# Mutations in a nanobody designed against a plasmid stabilization system protein

The target is a plasmid stabilization system protein from Nitrosomonadales.

Target sequence: MPVRFASSAEADLLDLWLVIAEDNLTAADTVLDSIYGTAMLIGTQPEMGRARPELAEGLRSFPTKTPYNIFYLPDSDGVIVIRVLRHARDIDAEFF

Starting nanobody, numbered sequentially along the chain: EVQLVESGGGLVQTGDSLRLSCAASGSSFSIGSAAWFRQAPGKQRELVARVLSSGSTSYADFAKVRFTISRDTAKQTVYLQMSSLRPEDTAVYYCAVLIGVRGYWGQGTQVTVSS

The predicted pose of the binder on its target:
């Protein structure tokens, strides 16, 4: 099941990796691995995340083991990850 | 397999310029986003500059005026143009890239700035 990352998610991944890497390079790698692994899991079961229609039509979110949540749209042959954002951050529709 | 090779470092004098290069080798990939870090003796690595797939850039305060990050997608190469170098810029400079959701690190290139 294909998992794609939109440019917005790529920016999120680089930003979070850069922030963590300033403090701990090993932790940054671990966080990326965890987020990637969760995204691949979502690709096998695209409807497992929580529906977020208040943020965008068709959008779903799923927590990772890290402080970050994955926001994605399911599609006909997999998913596209739209954002990767910290769980505690105030989130509204303008992020999407 | 992706391999990163940094080059362009060396010993220079205060006020000199250097251009660091970070070439990604391997087939059938595109560098998405990239960054340069540096690590001086006794310090943790710190961000110097980054560029996203969109082309958006950002810089650490010490780099904002003096350094420029860029990409050449045809060559799969990321550059850091450093000018007006100062002794406090002495460090090992590392490039890092994301290709998809995988992060890749180079070996580092030494930049030494004498007064």
């Amino acid at each position: 099941m294909p998992v794609r990352f939109a440019s917005s998610a790529e920016a999120d991944l680089l930003d979070l990796w850069l922030v963590i890497a300033e403090d701990n390079l090993t932790a940054a790698d671990t966080v990326l691995d965890s987020i990637y692994g969760t995204a691949m899991l979502i690709g096998t079961q695209p409807e497992m995340g929580r529906a977020r229609p208040e943020l965008a039509e068709g959008l779903r979110s799923f927590p990772t083991k890290t402080p970050y949540n994955i926001f994605y749209l399911p599609d006909s042959d997999g998913v596209i990850v739209i954002r990767v954002l910290r769980h505690a951050r105030d989130i509204d529709a303008e992020f999407f | 397999e992706v391999q990163l090779v940094e080059s362009g470092g060396g010993l220079v004098q205060t006020g000199d310029s250097l251009r660091l290069s970070c070439a990604a080798s391997g087939s059938s990939f595109s560098i998405g986003s990239a960054a340069w870090f540096r690590q001086a003796p006794g310090k943790q690595r710190e961000l110097v500059a980054r560029v996203l797939s969109s082309g958006s850039t950002s810089y650490a305060d010490f780099a904002k005026v003096r350094f420029t990050i860029s990409r050449d997608t045809a060559k799969q190469t990321v550059y850091l143009q450093m000018s007006s170098l100062r002794p406090e810029d002495t460090a090992v400079y590392y490039c890092a890239v994301l290709i998809g959701v995988r992060g890749y690190w180079g070996q580092g290139t030494q930049v030494t700035v004498s007064s």

All structures and outcomes come from computational prediction, and none has been measured in the laboratory.

## 1. Mutant G32R+S33F+R50N

In the binder's CDR1, G32 grazes target E10, while S33 makes a backbone hydrogen bond to E10 and rests against target L14. R50, in CDR2, lies against target L14 and L18 and forms a salt bridge with D15.

Applied to this binder, G32R+S33F+R50N is predicted to be highly detrimental to binding, so the starting design remains the baseline. The mutant cannot be placed reliably on the target. Losing the salt bridge or crowding position 33 could be responsible, but the effects cannot be separated.

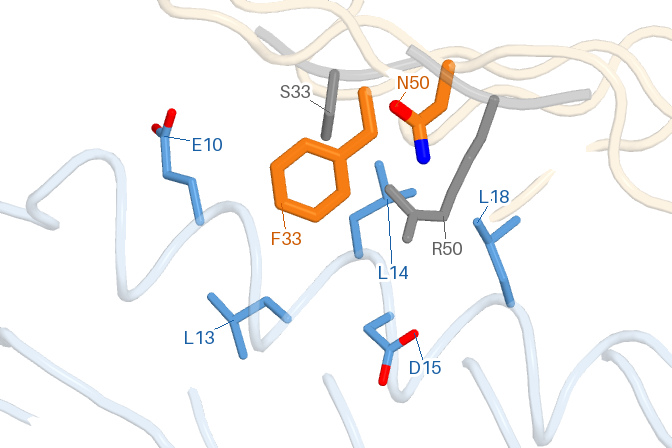
S33F and R50N near target E10, L14, D15 and L18, with old side chains in gray, new ones in orange and target residues in blue. Throughout, dashed lines are the polar contacts of just the one model drawn; the discussion ignores those that don't recur across predictions.

## 2. Mutant V101R

Binder V101, in CDR3, sits against a hydrophobic patch formed by target F5, L13 and Y36.

When V101R is introduced, the modelled complex is much tighter, and this mutant becomes the baseline. R101 keeps the Y36 contact and forms a salt bridge with target D33. Binder R102, previously paired with D33, now pairs with target D29, which also gains a backbone hydrogen bond from binder G103. Some contacts are lost, including the bond from binder S33 to target E10. Arginine probably suits this site because its long stem can lie against the tyrosine while its charged tip reaches the aspartate.

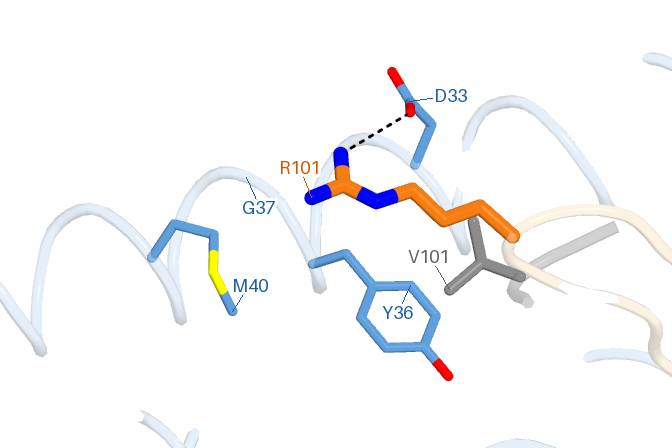
V101R near target D33 and Y36, with the old binder superimposed on the new pose.

## 3. Mutant A34G+R101G

Binder A34, in CDR1, has only marginal contact with target L14, whereas R101 engages target D33 and Y36.

In silico, A34G+R101G should lower affinity sharply, and it is discarded. The binder shifts, G101 only skims the target, and binder S53 loses its backbone hydrogen bond to target E10. Removal of the D33 salt bridge is a plausible cause, although either glycine could also loosen the binder's backbone.

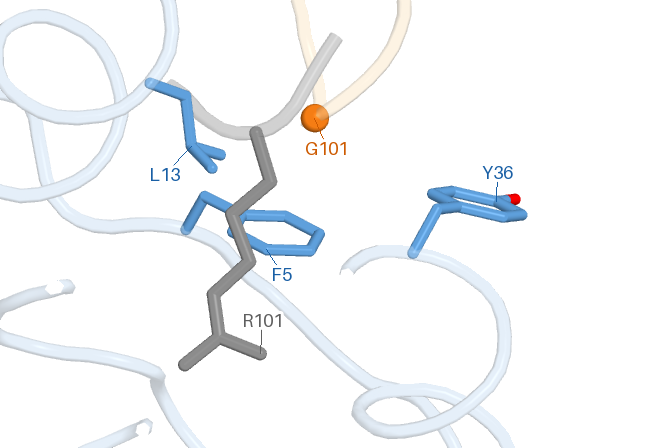
R101G near target F5, L13 and Y36, with the old binder superimposed on the new pose.

## 4. Mutant A96Q

Binder A96, at the base of CDR3, lightly touches target W17 and L18.

A96Q is predicted to be very harmful to binding, and alanine is retained. No dependable binding mode emerges. Glutamine is larger and polar, so it probably lacks both room and hydrogen-bonding partners beside these hydrophobic target residues.

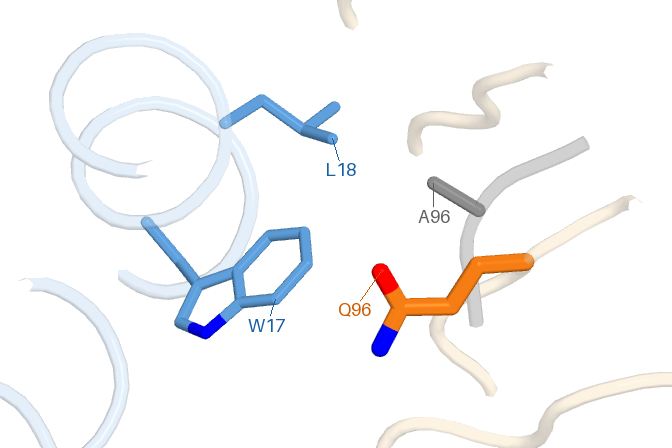
A96Q near target W17 and L18.

## 5. Mutant R50L+L98V

Binder R50 contacts target L14 and pairs with D15. In CDR3, L98 nestles among target L14, W17 and L32.

With R50L+L98V, the computed complex is far weaker, and the baseline stands. The pose is too uncertain to assign contacts. Leucine cannot form the salt bridge, and the shorter valine may underfill the hydrophobic site, so either mutation could account for the loss.

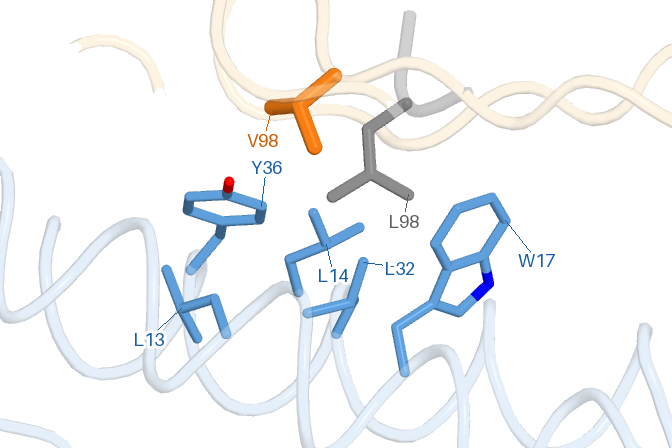
L98V near target L13, L14, W17 and L32.

## 6. Mutant G32R+A34L

Binder G32 and A34 lie at the fringe of the interface, just reaching target E10 and L14, respectively.

By computation, G32R+A34L should reduce affinity greatly, and neither mutation is kept. Both new side chains remain peripheral. Binder S54 gains a hydrogen bond to target S7 and binder L98 reaches target L13, while framework R45 loses contact with target E22. These changes do not explain so large a decline.

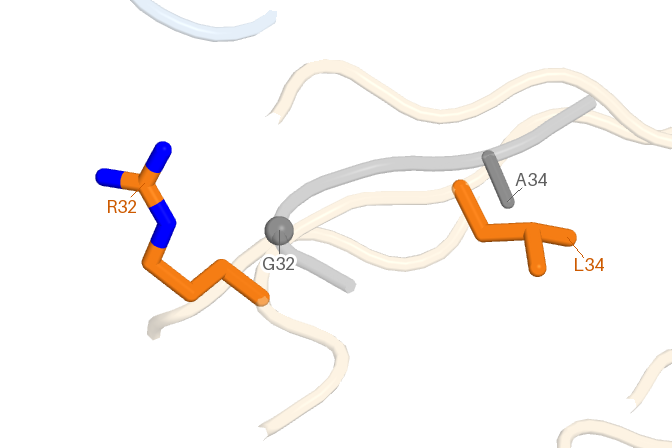
G32R+A34L, with no target residue close enough to be drawn.

## 7. Mutant A34I

Binder A34, which only brushes target L14, is here mutated alone.

In this binder, A34I is predicted to be strongly detrimental to binding and is not carried forward. I34 still scarcely meets L14, and the gains at target S7 and L13 seen in mutant 6 recur, so the contacts offer no explanation. This position usually faces the nanobody core, where a change in size might disturb the support for the binding loops.

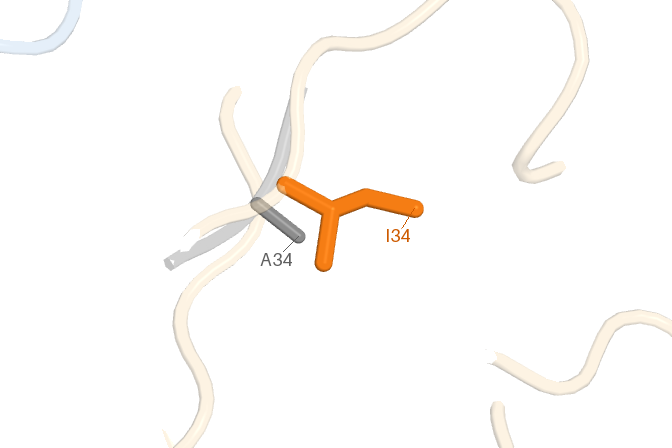
A34I, with no target residue near enough to appear.

## 8. Mutant R50Y+R101Y

Binder R50 and R101 form salt bridges with target D15 and D33, respectively, and also touch target L14 and Y36.

When both tyrosines are introduced, the predicted complex is much weaker, leaving the baseline unchanged. No trustworthy arrangement of the two chains is obtained. Tyrosine offers bulk and a hydroxyl group but no positive charge, so the loss of both ion pairs is a likely cause.

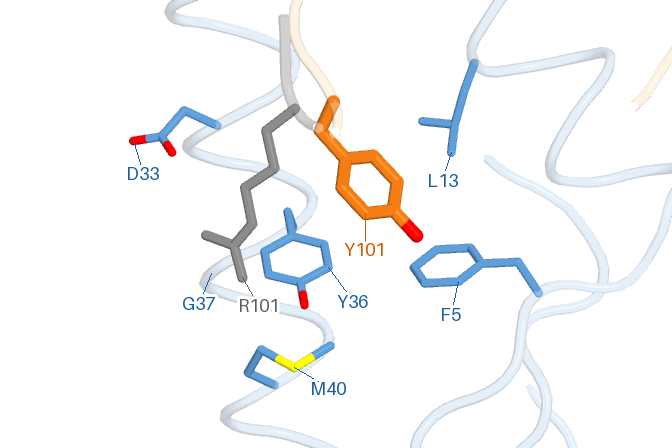
R101Y near target F5, L13, D33 and Y36.

## 9. Mutant A34W+L98M+R101N

Binder A34 grazes target L14, binder L98 fits against target L14, W17 and L32, and binder R101 spans target D33 and Y36.

In silico, A34W+L98M+R101N should lower affinity substantially, and the set is rejected. M98 contacts L13, L14 and L32 but no longer W17. N101 keeps the Y36 contact and replaces the salt bridge to D33 with a hydrogen bond, while W34 remains marginal. The neutral bond may be a poor substitute, but lost W17 packing and added bulk at position 34 could also contribute.

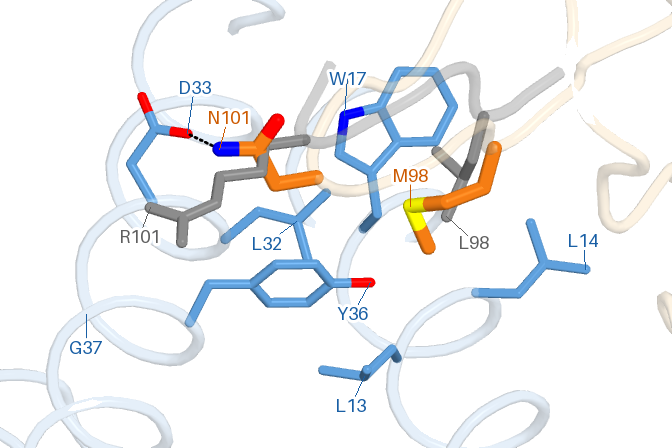
L98M and R101N near target L13, L14, W17, L32, D33 and Y36.

## 10. Mutant S33N+A34M+R101S

In the baseline, binder S33 rests against target E10, A34 just reaches target L14, and R101 holds target D33 and Y36.

Applied together, these mutations are predicted to be very damaging to binding, and none is retained. N33 contacts L14, M34 hardly touches it, and S101 keeps only Y36. The salt bridge from binder R102 to target D29 also disappears, as does the backbone bond from binder S53 to target E10. The decline may reflect this combined loss of polar anchors in two loops.

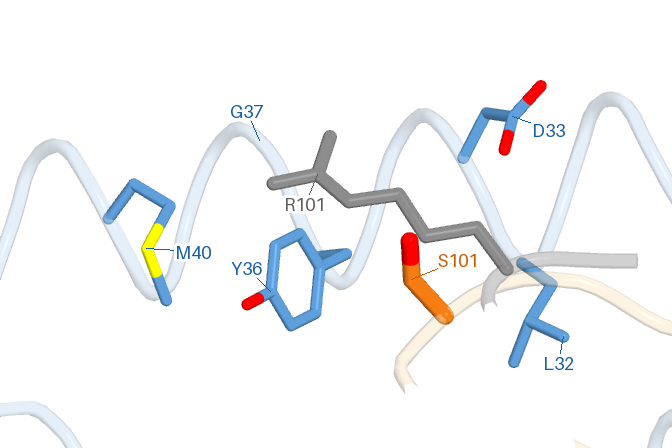
R101S near target L32, D33 and Y36.

## 11. Mutant L52M+T57A

In the binder's CDR2, L52 lies across target S7, E10 and A11, while T57 has no persistent contact with the target.

When L52M+T57A is introduced, the modelled complex is tighter, and both mutations enter the baseline. M52 contacts E10 and A11, and A57 stays off the interface. Binder S33 and R45 lose their packing against target E10 and E22, respectively. Flexible methionine may fit the helix surface more comfortably, but the contacts show no clear gain, and an indirect effect of T57A cannot be excluded.

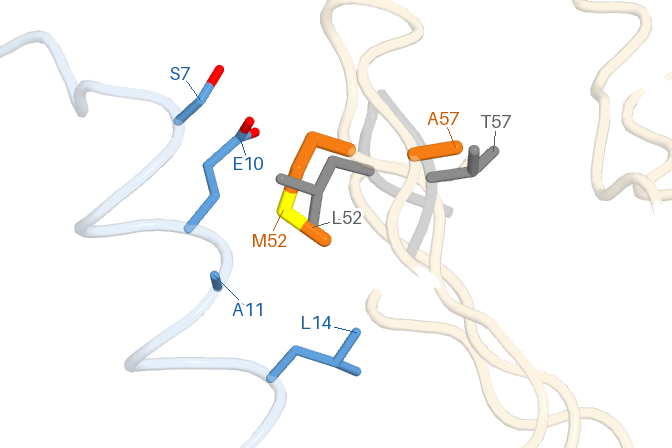
L52M+T57A, shown with target S7, E10, A11 and L14.

## 12. Mutant R101Y

Binder R101, which still pairs with target D33 and lies against Y36, is replaced by tyrosine alone.

Computationally, R101Y should cut affinity severely, so arginine stays. Y101 preserves the Y36 contact but not the salt bridge, and binder L98 loses contact with target L32. An aromatic ring apparently cannot compensate for the missing charge.

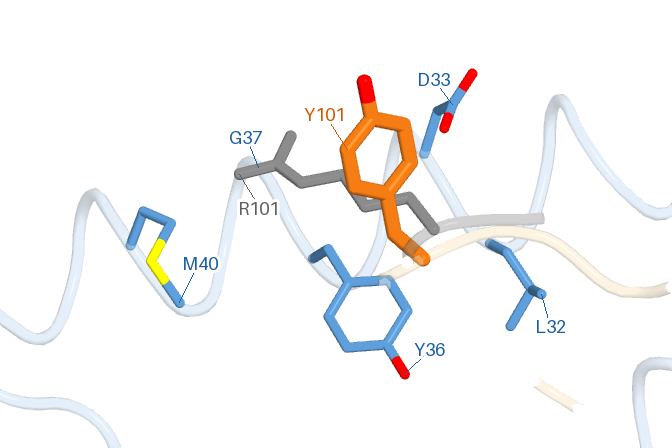
R101Y near target L32, D33 and Y36.

## 13. Mutant R101L

Leucine places an aliphatic side chain where binder R101 meets target D33 and Y36.

R101L is predicted to be highly unfavorable for binding and is dropped. L101 touches Y36 without engaging D33, and the neighboring binder R102 loses its packing against target D29. As with the original valine, hydrophobic contact seems to meet only part of this site's needs.

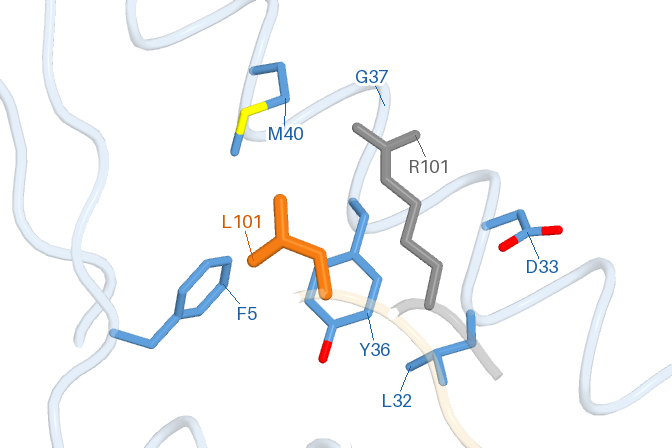
R101L near target F5, L32, D33 and Y36.

## 14. Mutant R101G

This mutation removes the side chain through which binder R101 contacts target D33 and Y36, this time leaving binder A34 intact.

With R101G, the computed complex is far weaker, and the baseline is kept. The binder has no well-defined position on the target. Glycine supplies neither charge nor side-chain packing, and it may also make CDR3 more mobile.

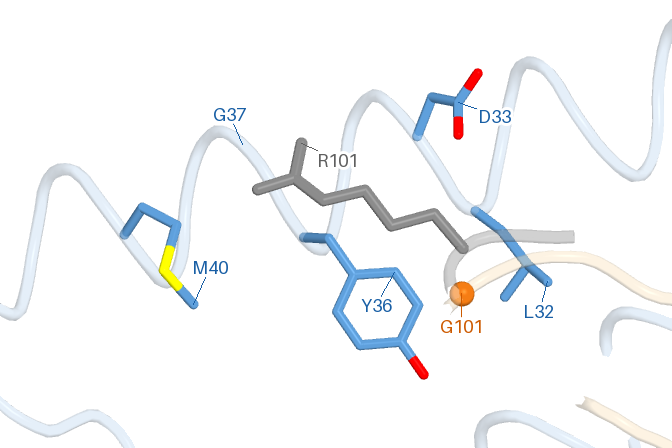
R101G near target L32, D33 and Y36.

## 15. Mutant R101I

Isoleucine, branched like the starting valine, replaces binder R101 beside target D33 and Y36.

In silico, R101I should lower affinity greatly, and it is not adopted. I101 rests against Y36, and binder R102 takes up a salt bridge with D33, as in the starting design. Pairing that aspartate from the adjacent position appears not to replace what R101 provides.

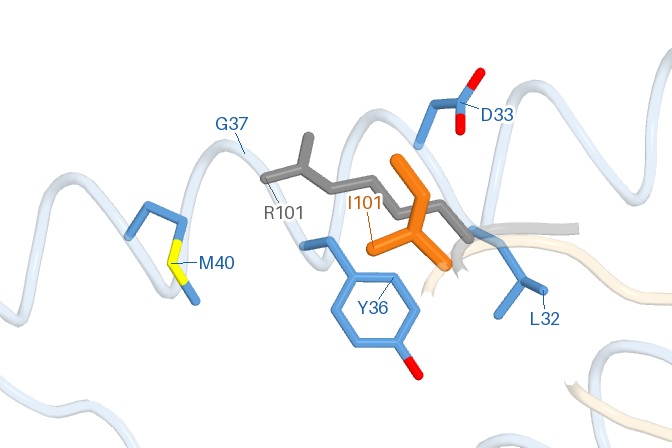
R101I near target L32, D33 and Y36.

## 16. Mutant M52L+L98F+R101G

Binder M52 touches target E10 and A11, L98 sits among target L13, L14, W17 and L32, and R101 engages target D33 and Y36.

Applied to the baseline, M52L+L98F+R101G is predicted to be severely detrimental to binding and is set aside. The complex is too uncertain for its contacts to be read. R101G alone causes a large loss in mutant 14, so this result says little about whether phenylalanine fits at position 98.

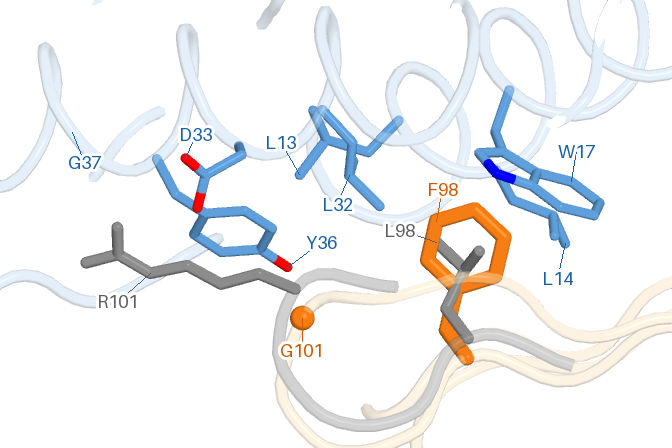
L98F and R101G near target L14, W17, L32, D33 and Y36, with the mutant superimposed on the earlier design's pose.

## 17. Mutant F29D+S54D+Y104W

Binder F29, in CDR1, has no lasting contact with the target. S54, in CDR2, forms a hydrogen bond with target S7, and Y104, in CDR3, brushes target W17.

When F29D+S54D+Y104W is introduced, the predicted complex is tighter, and the mutant becomes the baseline. Binder D29 remains off the interface, D54 only grazes S7 without the hydrogen bond, and W104 still makes little contact with W17. Direct contacts do not explain the gain. Altered loop conformation is possible, and no single mutation can be credited.

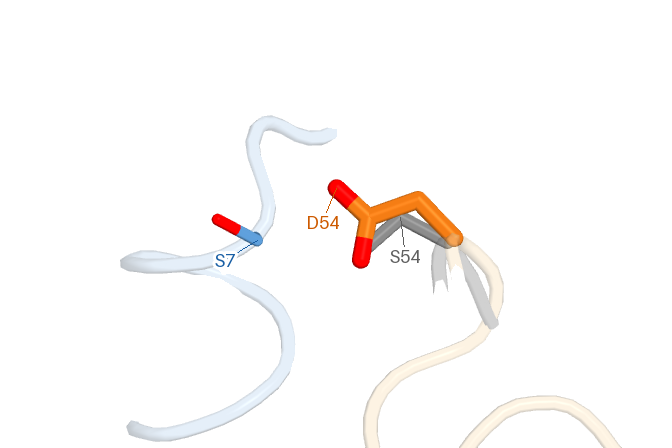
S54D near target S7.

## Best design and target preferences

The best design carries F29D+L52M+S54D+T57A+V101R+Y104W. It is predicted to bind far better than the starting nanobody, and its interface is modelled with confidence.

Final sequence: EVQLVESGGGLVQTGDSLRLSCAASGSSDSIGSAAWFRQAPGKQRELVARVMSDGSASYADFAKVRFTISRDTAKQTVYLQMSSLRPEDTAVYYCAVLIGRRGWWGQGTQVTVSS

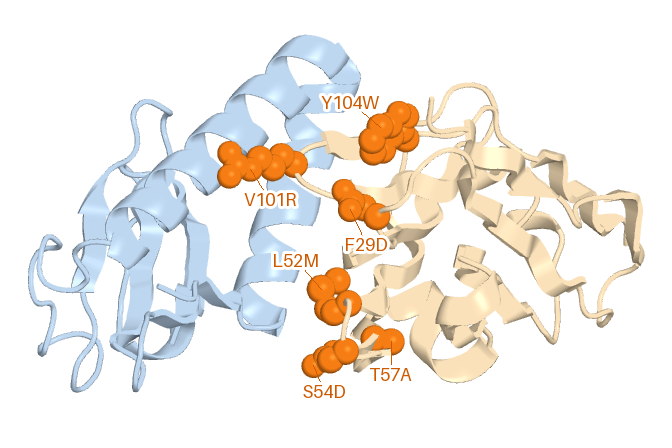
The whole final complex, with the target in pale blue, the binder in pale orange and side chains that differ from the start as orange spheres.

The predictions favor a binder that covers the hydrophobic face of the target's helices and pairs with the acidic residues around it. The clearest preference is for arginine at binder position 101, where it reaches both target D33 and Y36. Binder R102 and the G103 backbone engage target D29, binder R50 pairs with target D15, and binder S53 forms hydrogen bonds with target E10.

Nonpolar side chains carry the rest of the interface. Binder L98 sits among target L13, L14, W17 and L32, framework A35 and F37 cover target L14 and L18, and binder M52 lies along target S7, E10 and A11. Support for R50, M52 and L98 is less direct than for R101, because these positions change only in combination with others.

The predictions argue against uncharged residues at binder position 101, even those that preserve contact with target Y36, and against combinations that remove R50. They also favor keeping alanine at binder positions 34 and 96, where sparse contact with the target does not imply room for a larger side chain.